User: The target is a DUF6455 domain-containing protein from Paracoccaceae, possibly just one domain of it: MMGYVEAPKAWGLTRGMGRVVGVNLTDAVVEGWLTRGELADLVDRCQACGRSEDCTRWLAHVVRAEALPAFCPNKAGIESLVAR

The starting binder is a nanobody: EVQLVESGGGLVQPGGSLRLSCAASGRTSSTNVMGWYRQAPGKGRELVAGIRSDDGHTGYADSVKGRFTISRDNAKNTLYLQMNSLRPEDTAVYYCAFTVGKYFQIRPSAVDYWGQGTLVTVSS

Folding the sequences together gives this model.
């Protein structure tokens, strides 16, 4: 069975990880720092991650952070967009 | 191991143009992400424009879109920044930067190689 109709969930977790470190992924695409294809890749990695429970739990307890947890496959891509 | 040397800075009137150059030498084959950053007096260094060597994708800060164009000449291993319609707020030291990896780096601390900087002053 091909994944779930969970682009909304994977997208929500991806945006949540961005939000916690002060990154707006949509703005990054508009400015050209992130391509639309790269954004899709981030969401695809999150969908295939297998750690959605860990991700959900971390996001439930963290409002802001300096860095994403090591388990996140999108750590490098999202952190590249952190301004400070 | 990678050396970057900027040139082309100077004094220019508002509305004018300048073209910055960055000559790169050394082992540049692993540096995919190239960019121009600028630092105005009393402020932090900010990413202004970037280009990737693998796909040629470019990005620009909102403050310079439509006025600045980043480009490169692979044969000469040189990065350029064409700056048109210059404004006083563009006054800054401009730095060439090369980074290993896939992504543009908004944070200056994540840049791998810096040039020495070239001063651009926009004043009437």
């Amino acid at each position: 069975m091909m994944g779930y109709v969970e682009a909304p969930k994977a997208w929500g977790l991806t945006r949540g990880m961005g939000r916690v470190v002060g990154v707006n992924l949509t703005d990054a695409v508009v400015e050209g720092w992130l391509t639309r294809g790269e954004l899709a890749d981030l969401v695809d990695r999150c969908q295939a991650c297998g750690r959605s429970e860990d991700c959900t739990r971390w996001l439930a307890h963290v409002v802001r952070a300096e860095a994403l947890p090591a388990f996140c496959p999108n750590k490098a891509g999202i952190e590249s967009l952190v301004a400070r | 191991e990678v050396q970057l040397v900027e040139s082309g800075g100077g004094l220019v009137q508002p509305g004018g143009s300048l073209r910055l150059s960055c000559a790169a030498s050394g082992r540049t084959s692993s540096t995919n992400v190239m960019g121009w950053y600028r630092q105005a007096p009393g402020k932090g260094r900010e990413l202004v424009a970037g280009i990737r060597s693998d796909d040629g994708h470019t990005g620009y800060a909102d403050s310079v879109k439509g006025r600045f164009t980043i480009s490169r000449d692979n044969a000469k291993n040189t990065l350029y920044l064409q700056m048109n319609s210059l404004r006083p707020e563009d006054t800054a030291v401009y730095y060439c930067a090369f980074t290993v990896g896939k992504y543009f780096q908004i944070r200056p601390s994540a840049v791998d190689y810096w040039g020495q900087g070239t001063l651009v002053t926009v004043s009437s």

Where do they meet?

Advisor: The structures, and every gain, loss or tie described here, come from computation rather than measurement. Numbering runs sequentially along each chain, not by an antibody scheme.

Binder L47, F104 and I106 gather around target W33, and CDR3 also lies along target S80 to R84. In CDR2, R52 forms a salt bridge with target E38, while H57 hydrogen-bonds to the backbone of target G32. Framework K65 does the same with target V30.

User: With Y103R in CDR3, is the binder predicted to become less sticky toward the target?

Advisor: No, stickier, and this candidate becomes the current lead. The tyrosine hydrogen-bonds to target R45 and rests against A76, G77 and S80. Arginine keeps the last two contacts but brings a like charge near R45. Elsewhere, binder F104 loses a backbone hydrogen bond to target S80, and R107 leaves target A83. Binder K102 no longer sits near target R45, which may ease repulsion, but the contacts don't clearly explain the gain.

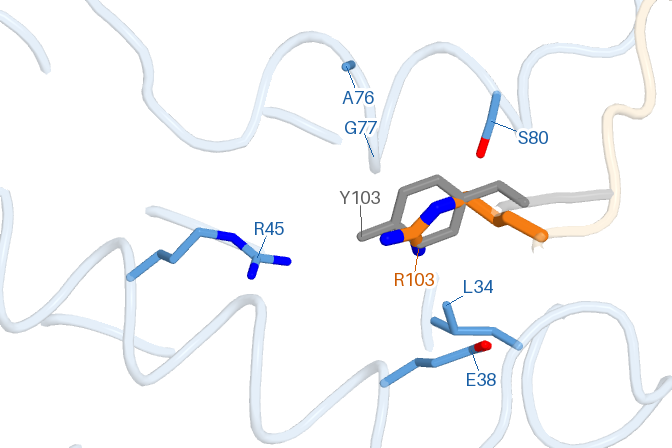
Y103R near target E38, R45, G77 and S80, with the old side chain gray, the new one orange and target residues blue. Throughout, dashed lines are the polar contacts of just the one model drawn; the discussion ignores those that don't recur across predictions.

User: Is the Q105E variant a stronger binder in the model?

Advisor: No, it is predicted to be weaker. Both side chains lie against target S80, so this CDR3 substitution adds a negative charge without finding a new partner. The contacts show no clear cause for the drop.

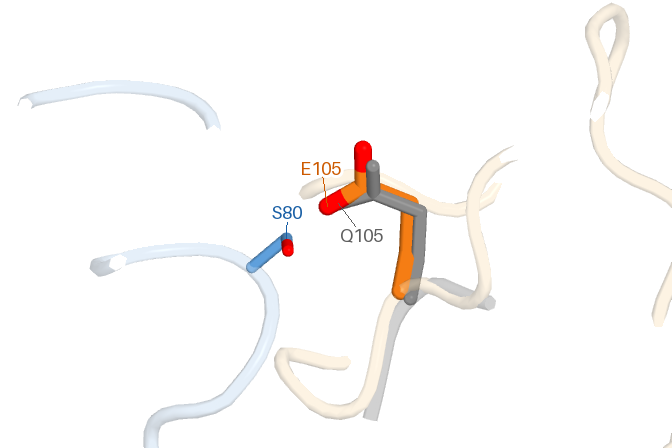
Q105E beside target S80.

User: Could G59I cost the binder some of its grip?

Advisor: Yes, the predicted grip loosens sharply, and no reliable bound arrangement emerges. This CDR2 glycine only grazes target E31, G32 and W33. There is probably too little room for a branched side chain where the chains pass so close.

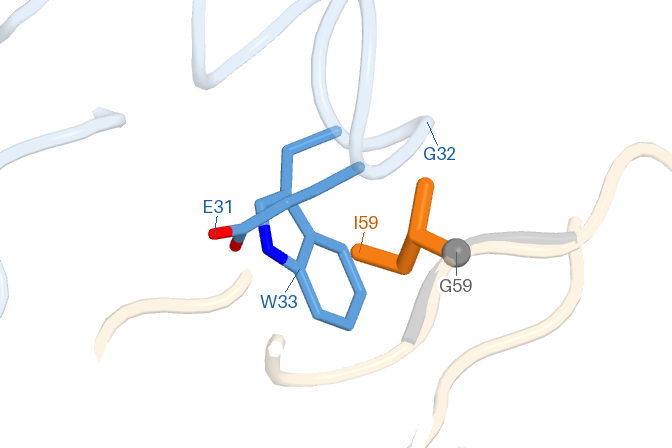
G59I laid onto the earlier design's pose, by target E31, G32 and W33.

User: Is predicted binding enhanced by R107P?

Advisor: No, greatly diminished, and the binder's placement becomes uncertain. In the current lead, this CDR3 arginine pairs backbone to backbone with target V82 and hydrogen-bonds to the backbone of R84. Proline lacks an amide hydrogen and restricts the loop's shape, so it may disrupt that pairing.

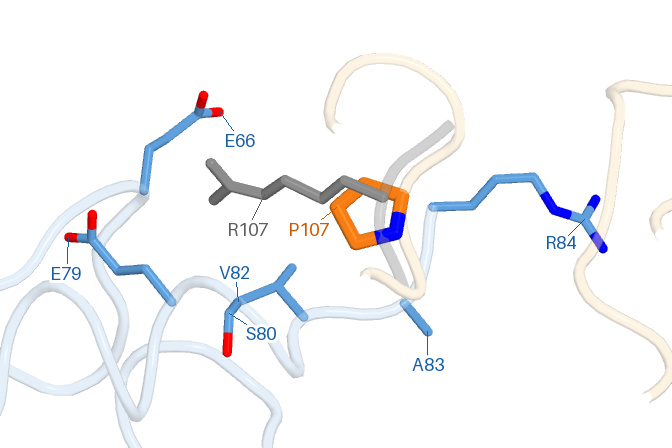
R107P near target V82, A83 and R84.

User: Tell me what R103Y, F104Y and P108L together do to computed affinity.

Advisor: They lower it steeply, leaving no trustworthy model of the complex. Within CDR3, this candidate undoes the earlier arginine substitution, adds a hydroxyl to the ring against target W33, and replaces a proline that brushes target A83. Their separate effects can't be told apart.

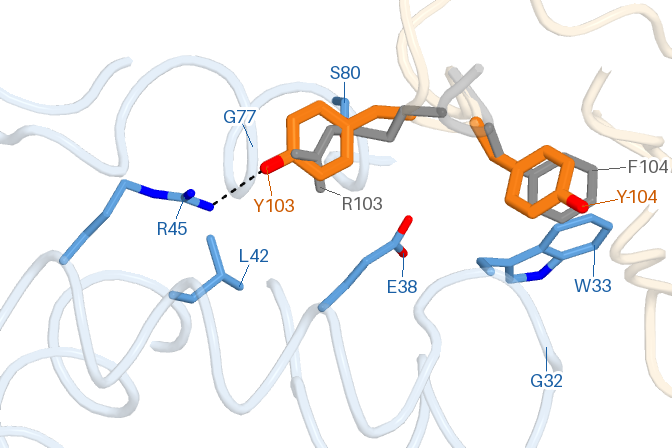
R103Y and F104Y near target W33, E38, R45 and S80.

User: Does F104M make the binder less sticky?

Advisor: Yes, less sticky by prediction. Methionine still touches target W33, but a flexible chain probably fits against the tryptophan less well than a flat aromatic ring does.

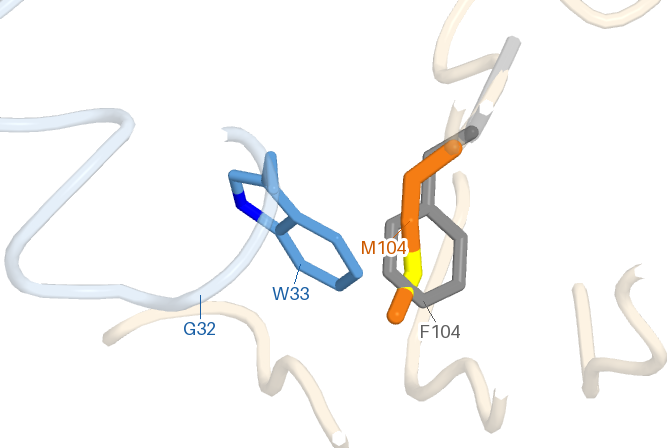
F104M beside target G32 and W33.

User: Should I expect a stronger binder from I106K?

Advisor: Yes, it is modelled as stronger and becomes the current lead. The CDR3 isoleucine sits against target W33, L81, V82 and A83, with a backbone hydrogen bond to S80. Lysine keeps all of that except the V82 contact and adds a salt bridge to target E31. Its long carbon chain seems to stand in for isoleucine while its charged tip reaches the acid.

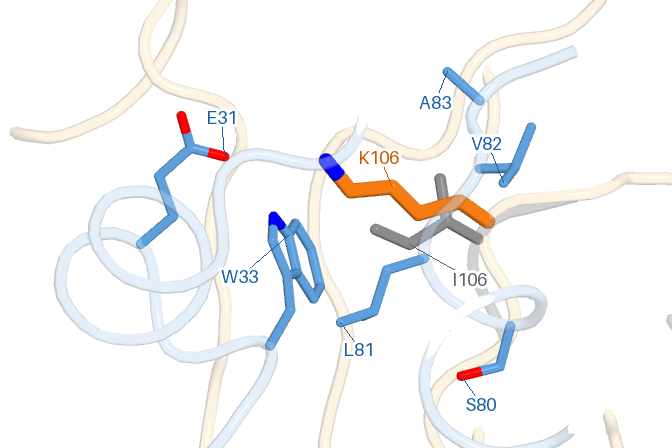
I106K among target E31, W33, S80 and L81.

User: Could G50F, T58G and R107F together weaken the grip?

Advisor: Yes, the computed grip is far looser, with no dependable docking. In CDR2, G50 skims target W33 and T58 skims target E31 and G32, while R107 in CDR3 leans on target V82. A ring at position 50 might crowd the tryptophan, but any of the substitutions could be responsible.

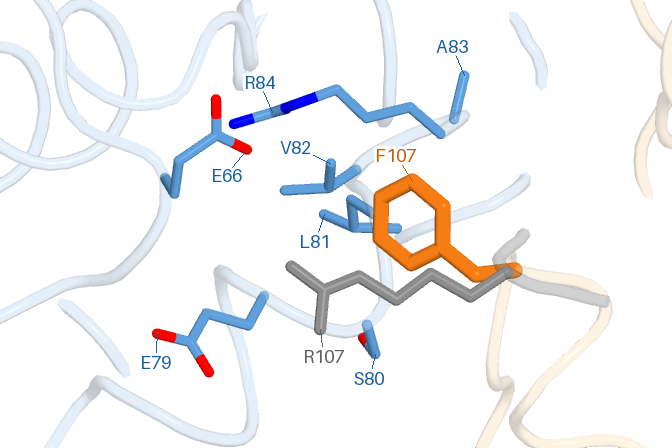
R107F laid onto the earlier design's pose, near target S80, V82 and R84.

User: Is binding enhanced by G50R, R52E and P108I combined?

Advisor: No, it is predicted to fall a long way, and the model can't settle on a complex. R52E turns the salt-bridge partner of target E38 into a like charge, a plausible penalty. However, the candidate also adds bulk by target W33 and removes the proline near target A83, so the cause stays open.

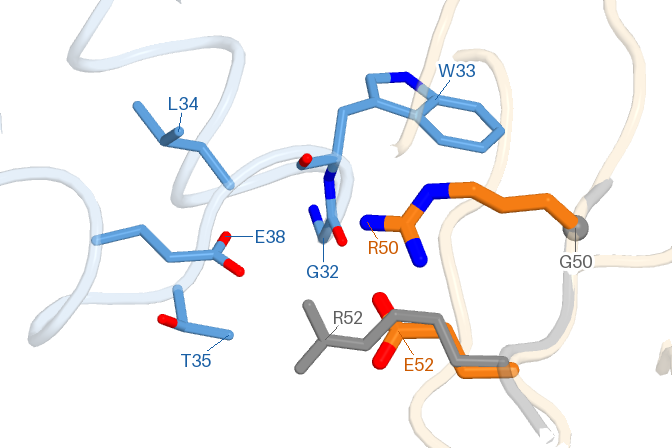
R52E and G50R laid onto the earlier design's pose, near target W33, T35 and E38.

User: What do R52G, F104V and K106R do to affinity?

Advisor: They lower the predicted affinity greatly, and the binding geometry is left in doubt. Glycine can't bridge to target E38, valine offers target W33 less surface, and arginine puts a bulkier charged group where lysine meets target E31. None can be singled out.

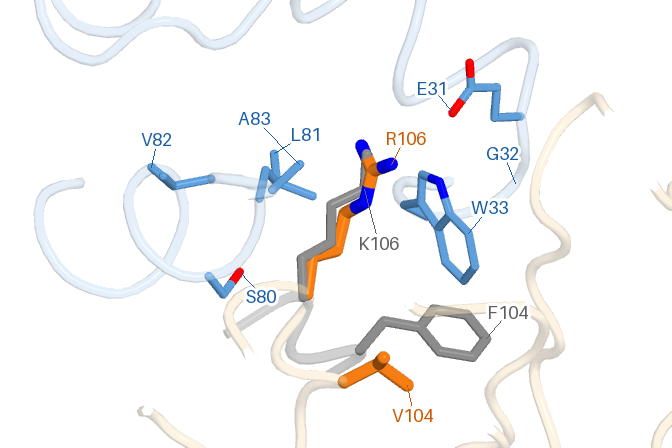
K106R and F104V near target E31, W33 and S80.

User: With F104L alone, does the binder become less sticky?

Advisor: Yes, far less in the prediction, which finds no convincing way to seat it. Leucine is hydrophobic, but branched rather than flat. Together with the methionine result, this suggests that target W33 favors phenylalanine's shape over greasiness alone.

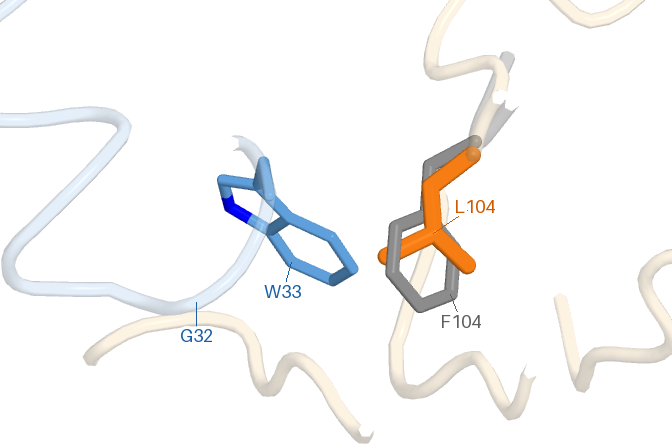
F104L beside target G32 and W33.

User: Is Q105E a stronger binder now that the current lead carries K106?

Advisor: No, it is expected to bind about as well, and is not kept. Glutamate again simply takes over glutamine's contact with target S80. The neighboring lysine might offset its charge, though the contacts don't show why the earlier penalty disappears.

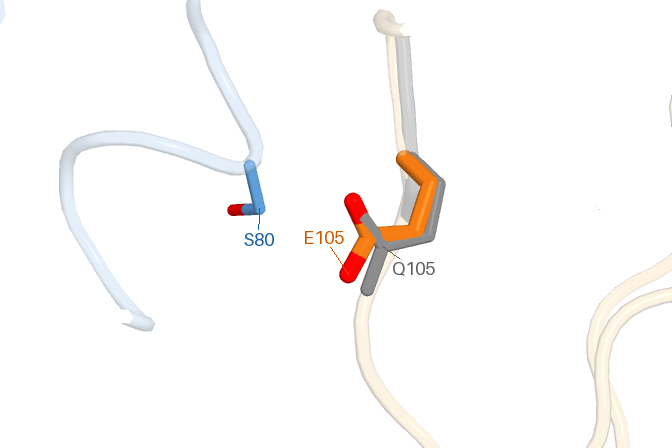
Q105E next to target S80.

User: Could T99N cost some grip?

Advisor: No, the modelled grip stays about as before. Neither threonine nor asparagine at this CDR3 position touches the target consistently, and the current lead stands.

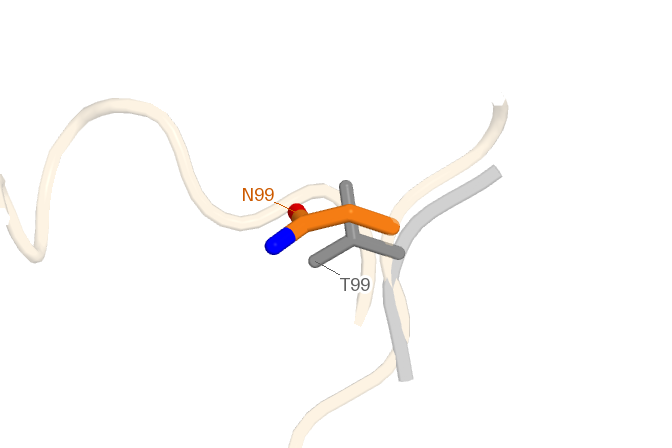
T99N, with no target residue close enough to be drawn.

User: Is binding enhanced by N32Y in the binder's CDR1?

Advisor: No, predicted binding is essentially unaltered, so the substitution is set aside. Even the larger tyrosine makes no lasting contact with the target.

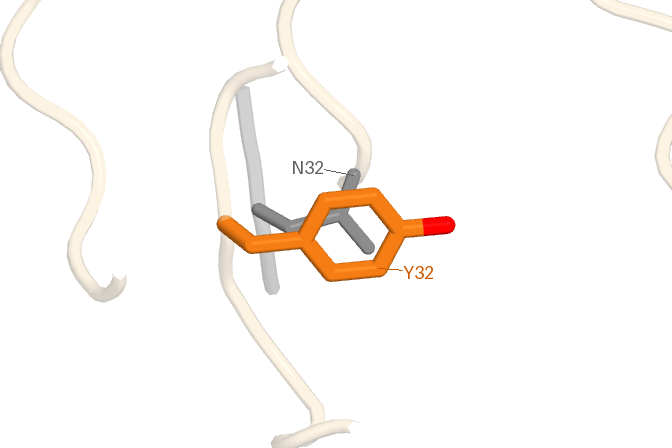
N32Y in the binder, with no target residue near enough to show.

User: Tell me what R107S does to affinity.

Advisor: It leaves computed affinity about the same and is not adopted. In the current lead, the arginine just rests on target V82. Serine makes hydrogen bonds to the backbone of target V82 and R84, while binder R103 loses a contact with target A76. Given the proline result, a suitable backbone may matter more here than a long, charged side chain.

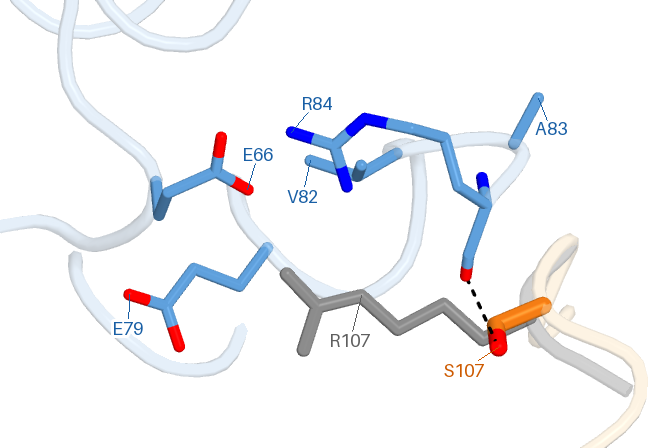
R107S near target V82, A83 and R84.

User: With N32Y, V33T and Q105D together, does the binder become less sticky?

Advisor: No, it is predicted to be stickier, and this becomes the current lead. Binder positions 32 and 33 in CDR1 make no steady target contact before or after, and aspartate touches target S80 as glutamine does.

The contact changes lie elsewhere in CDR3. R103 moves from target A76 and G77 to E38, F104 adds target G32, and R107 shifts from target V82 to S80. The loop may be settling into a better fit. N32Y is neutral alone, which hints at the other two substitutions or the combination, but neither is isolated.

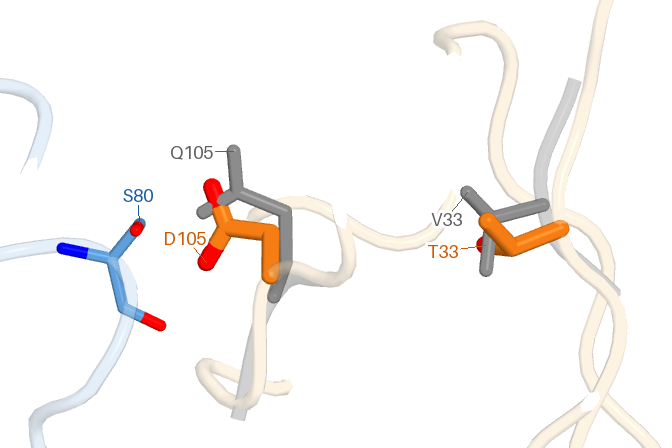
Q105D and V33T in the binder, with target S80.

User: Is the G59D variant a stronger binder?

Advisor: No, it is computed to be much weaker, with no well-defined complex. Aspartate adds bulk where glycine just clears target E31, G32 and W33, and its charge may also repel E31.

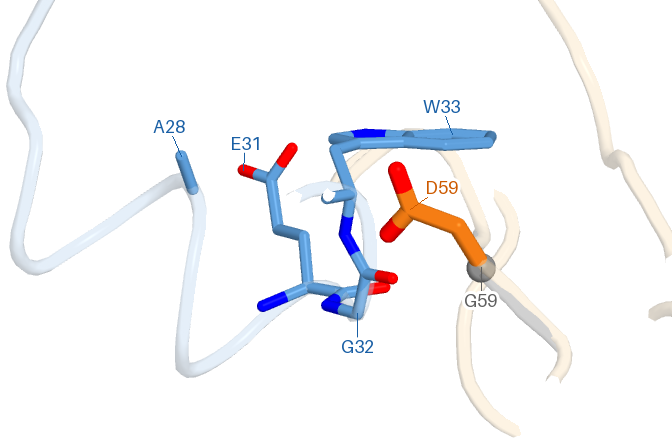
G59D laid onto the earlier design's pose, by target A28, E31, G32 and W33.

User: Could G59L loosen the grip?

Advisor: Yes, the predicted grip loosens drastically, and the binder again lacks a credible position. Isoleucine, aspartate and leucine all fare badly beside target E31 to W33. That points to limited space, or a backbone shape that needs glycine, more than to charge.

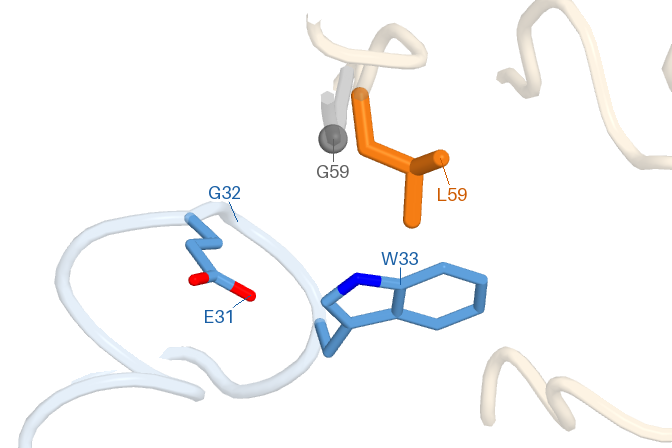
G59L by target E31, G32 and W33.

User: Which design comes out best overall?

Advisor: The one carrying N32Y, V33T, Y103R, Q105D and I106K: EVQLVESGGGLVQPGGSLRLSCAASGRTSSTYTMGWYRQAPGKGRELVAGIRSDDGHTGYADSVKGRFTISRDNAKNTLYLQMNSLRPEDTAVYYCAFTVGKRFDKRPSAVDYWGQGTLVTVSS

It is predicted to bind far better than the starting nanobody, though its modelled interface is only moderately certain.

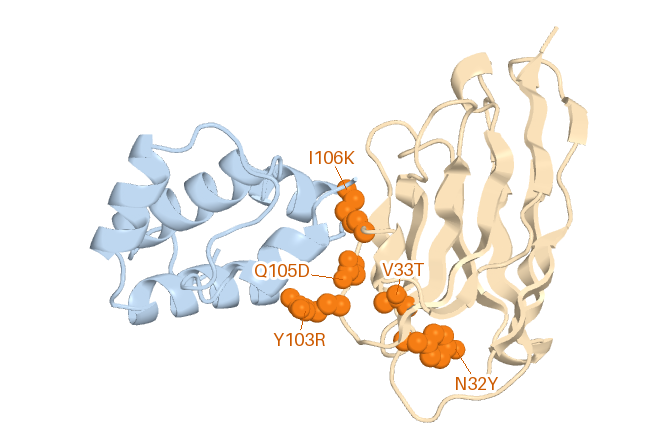
The final complex, with the target pale blue, the binder pale orange and side chains that differ from the start as orange spheres.

User: So what does this target want from a binder?

Advisor: The predictions favor a close fit around target W33, supplied by binder L47, F104 and K106. Position 104 does best as phenylalanine. At 106, lysine improves on isoleucine while keeping the contact with target L81 and the backbone bond to S80. Its salt bridge to target E31 is absent from the final model, so that explanation remains tentative.

Near target E38, they favor arginine at 103 and retain the R52 salt bridge, although position 52 is never changed alone. Binder H57, Y60 and K65 hydrogen-bond to the backbone of target G32, E31 and V30 respectively. Beside target S80, aspartate at 105 belongs to the best combination, though glutamate there brings no gain. Position 107 accepts arginine or serine.

The predictions argue against replacing binder G59 with a bulky or acidic residue, putting proline at 107, or trading the ring at 104 for an aliphatic side chain. Changes at binder G50 and P108 appear only in combinations that fare badly, so they call for caution without being ruled out.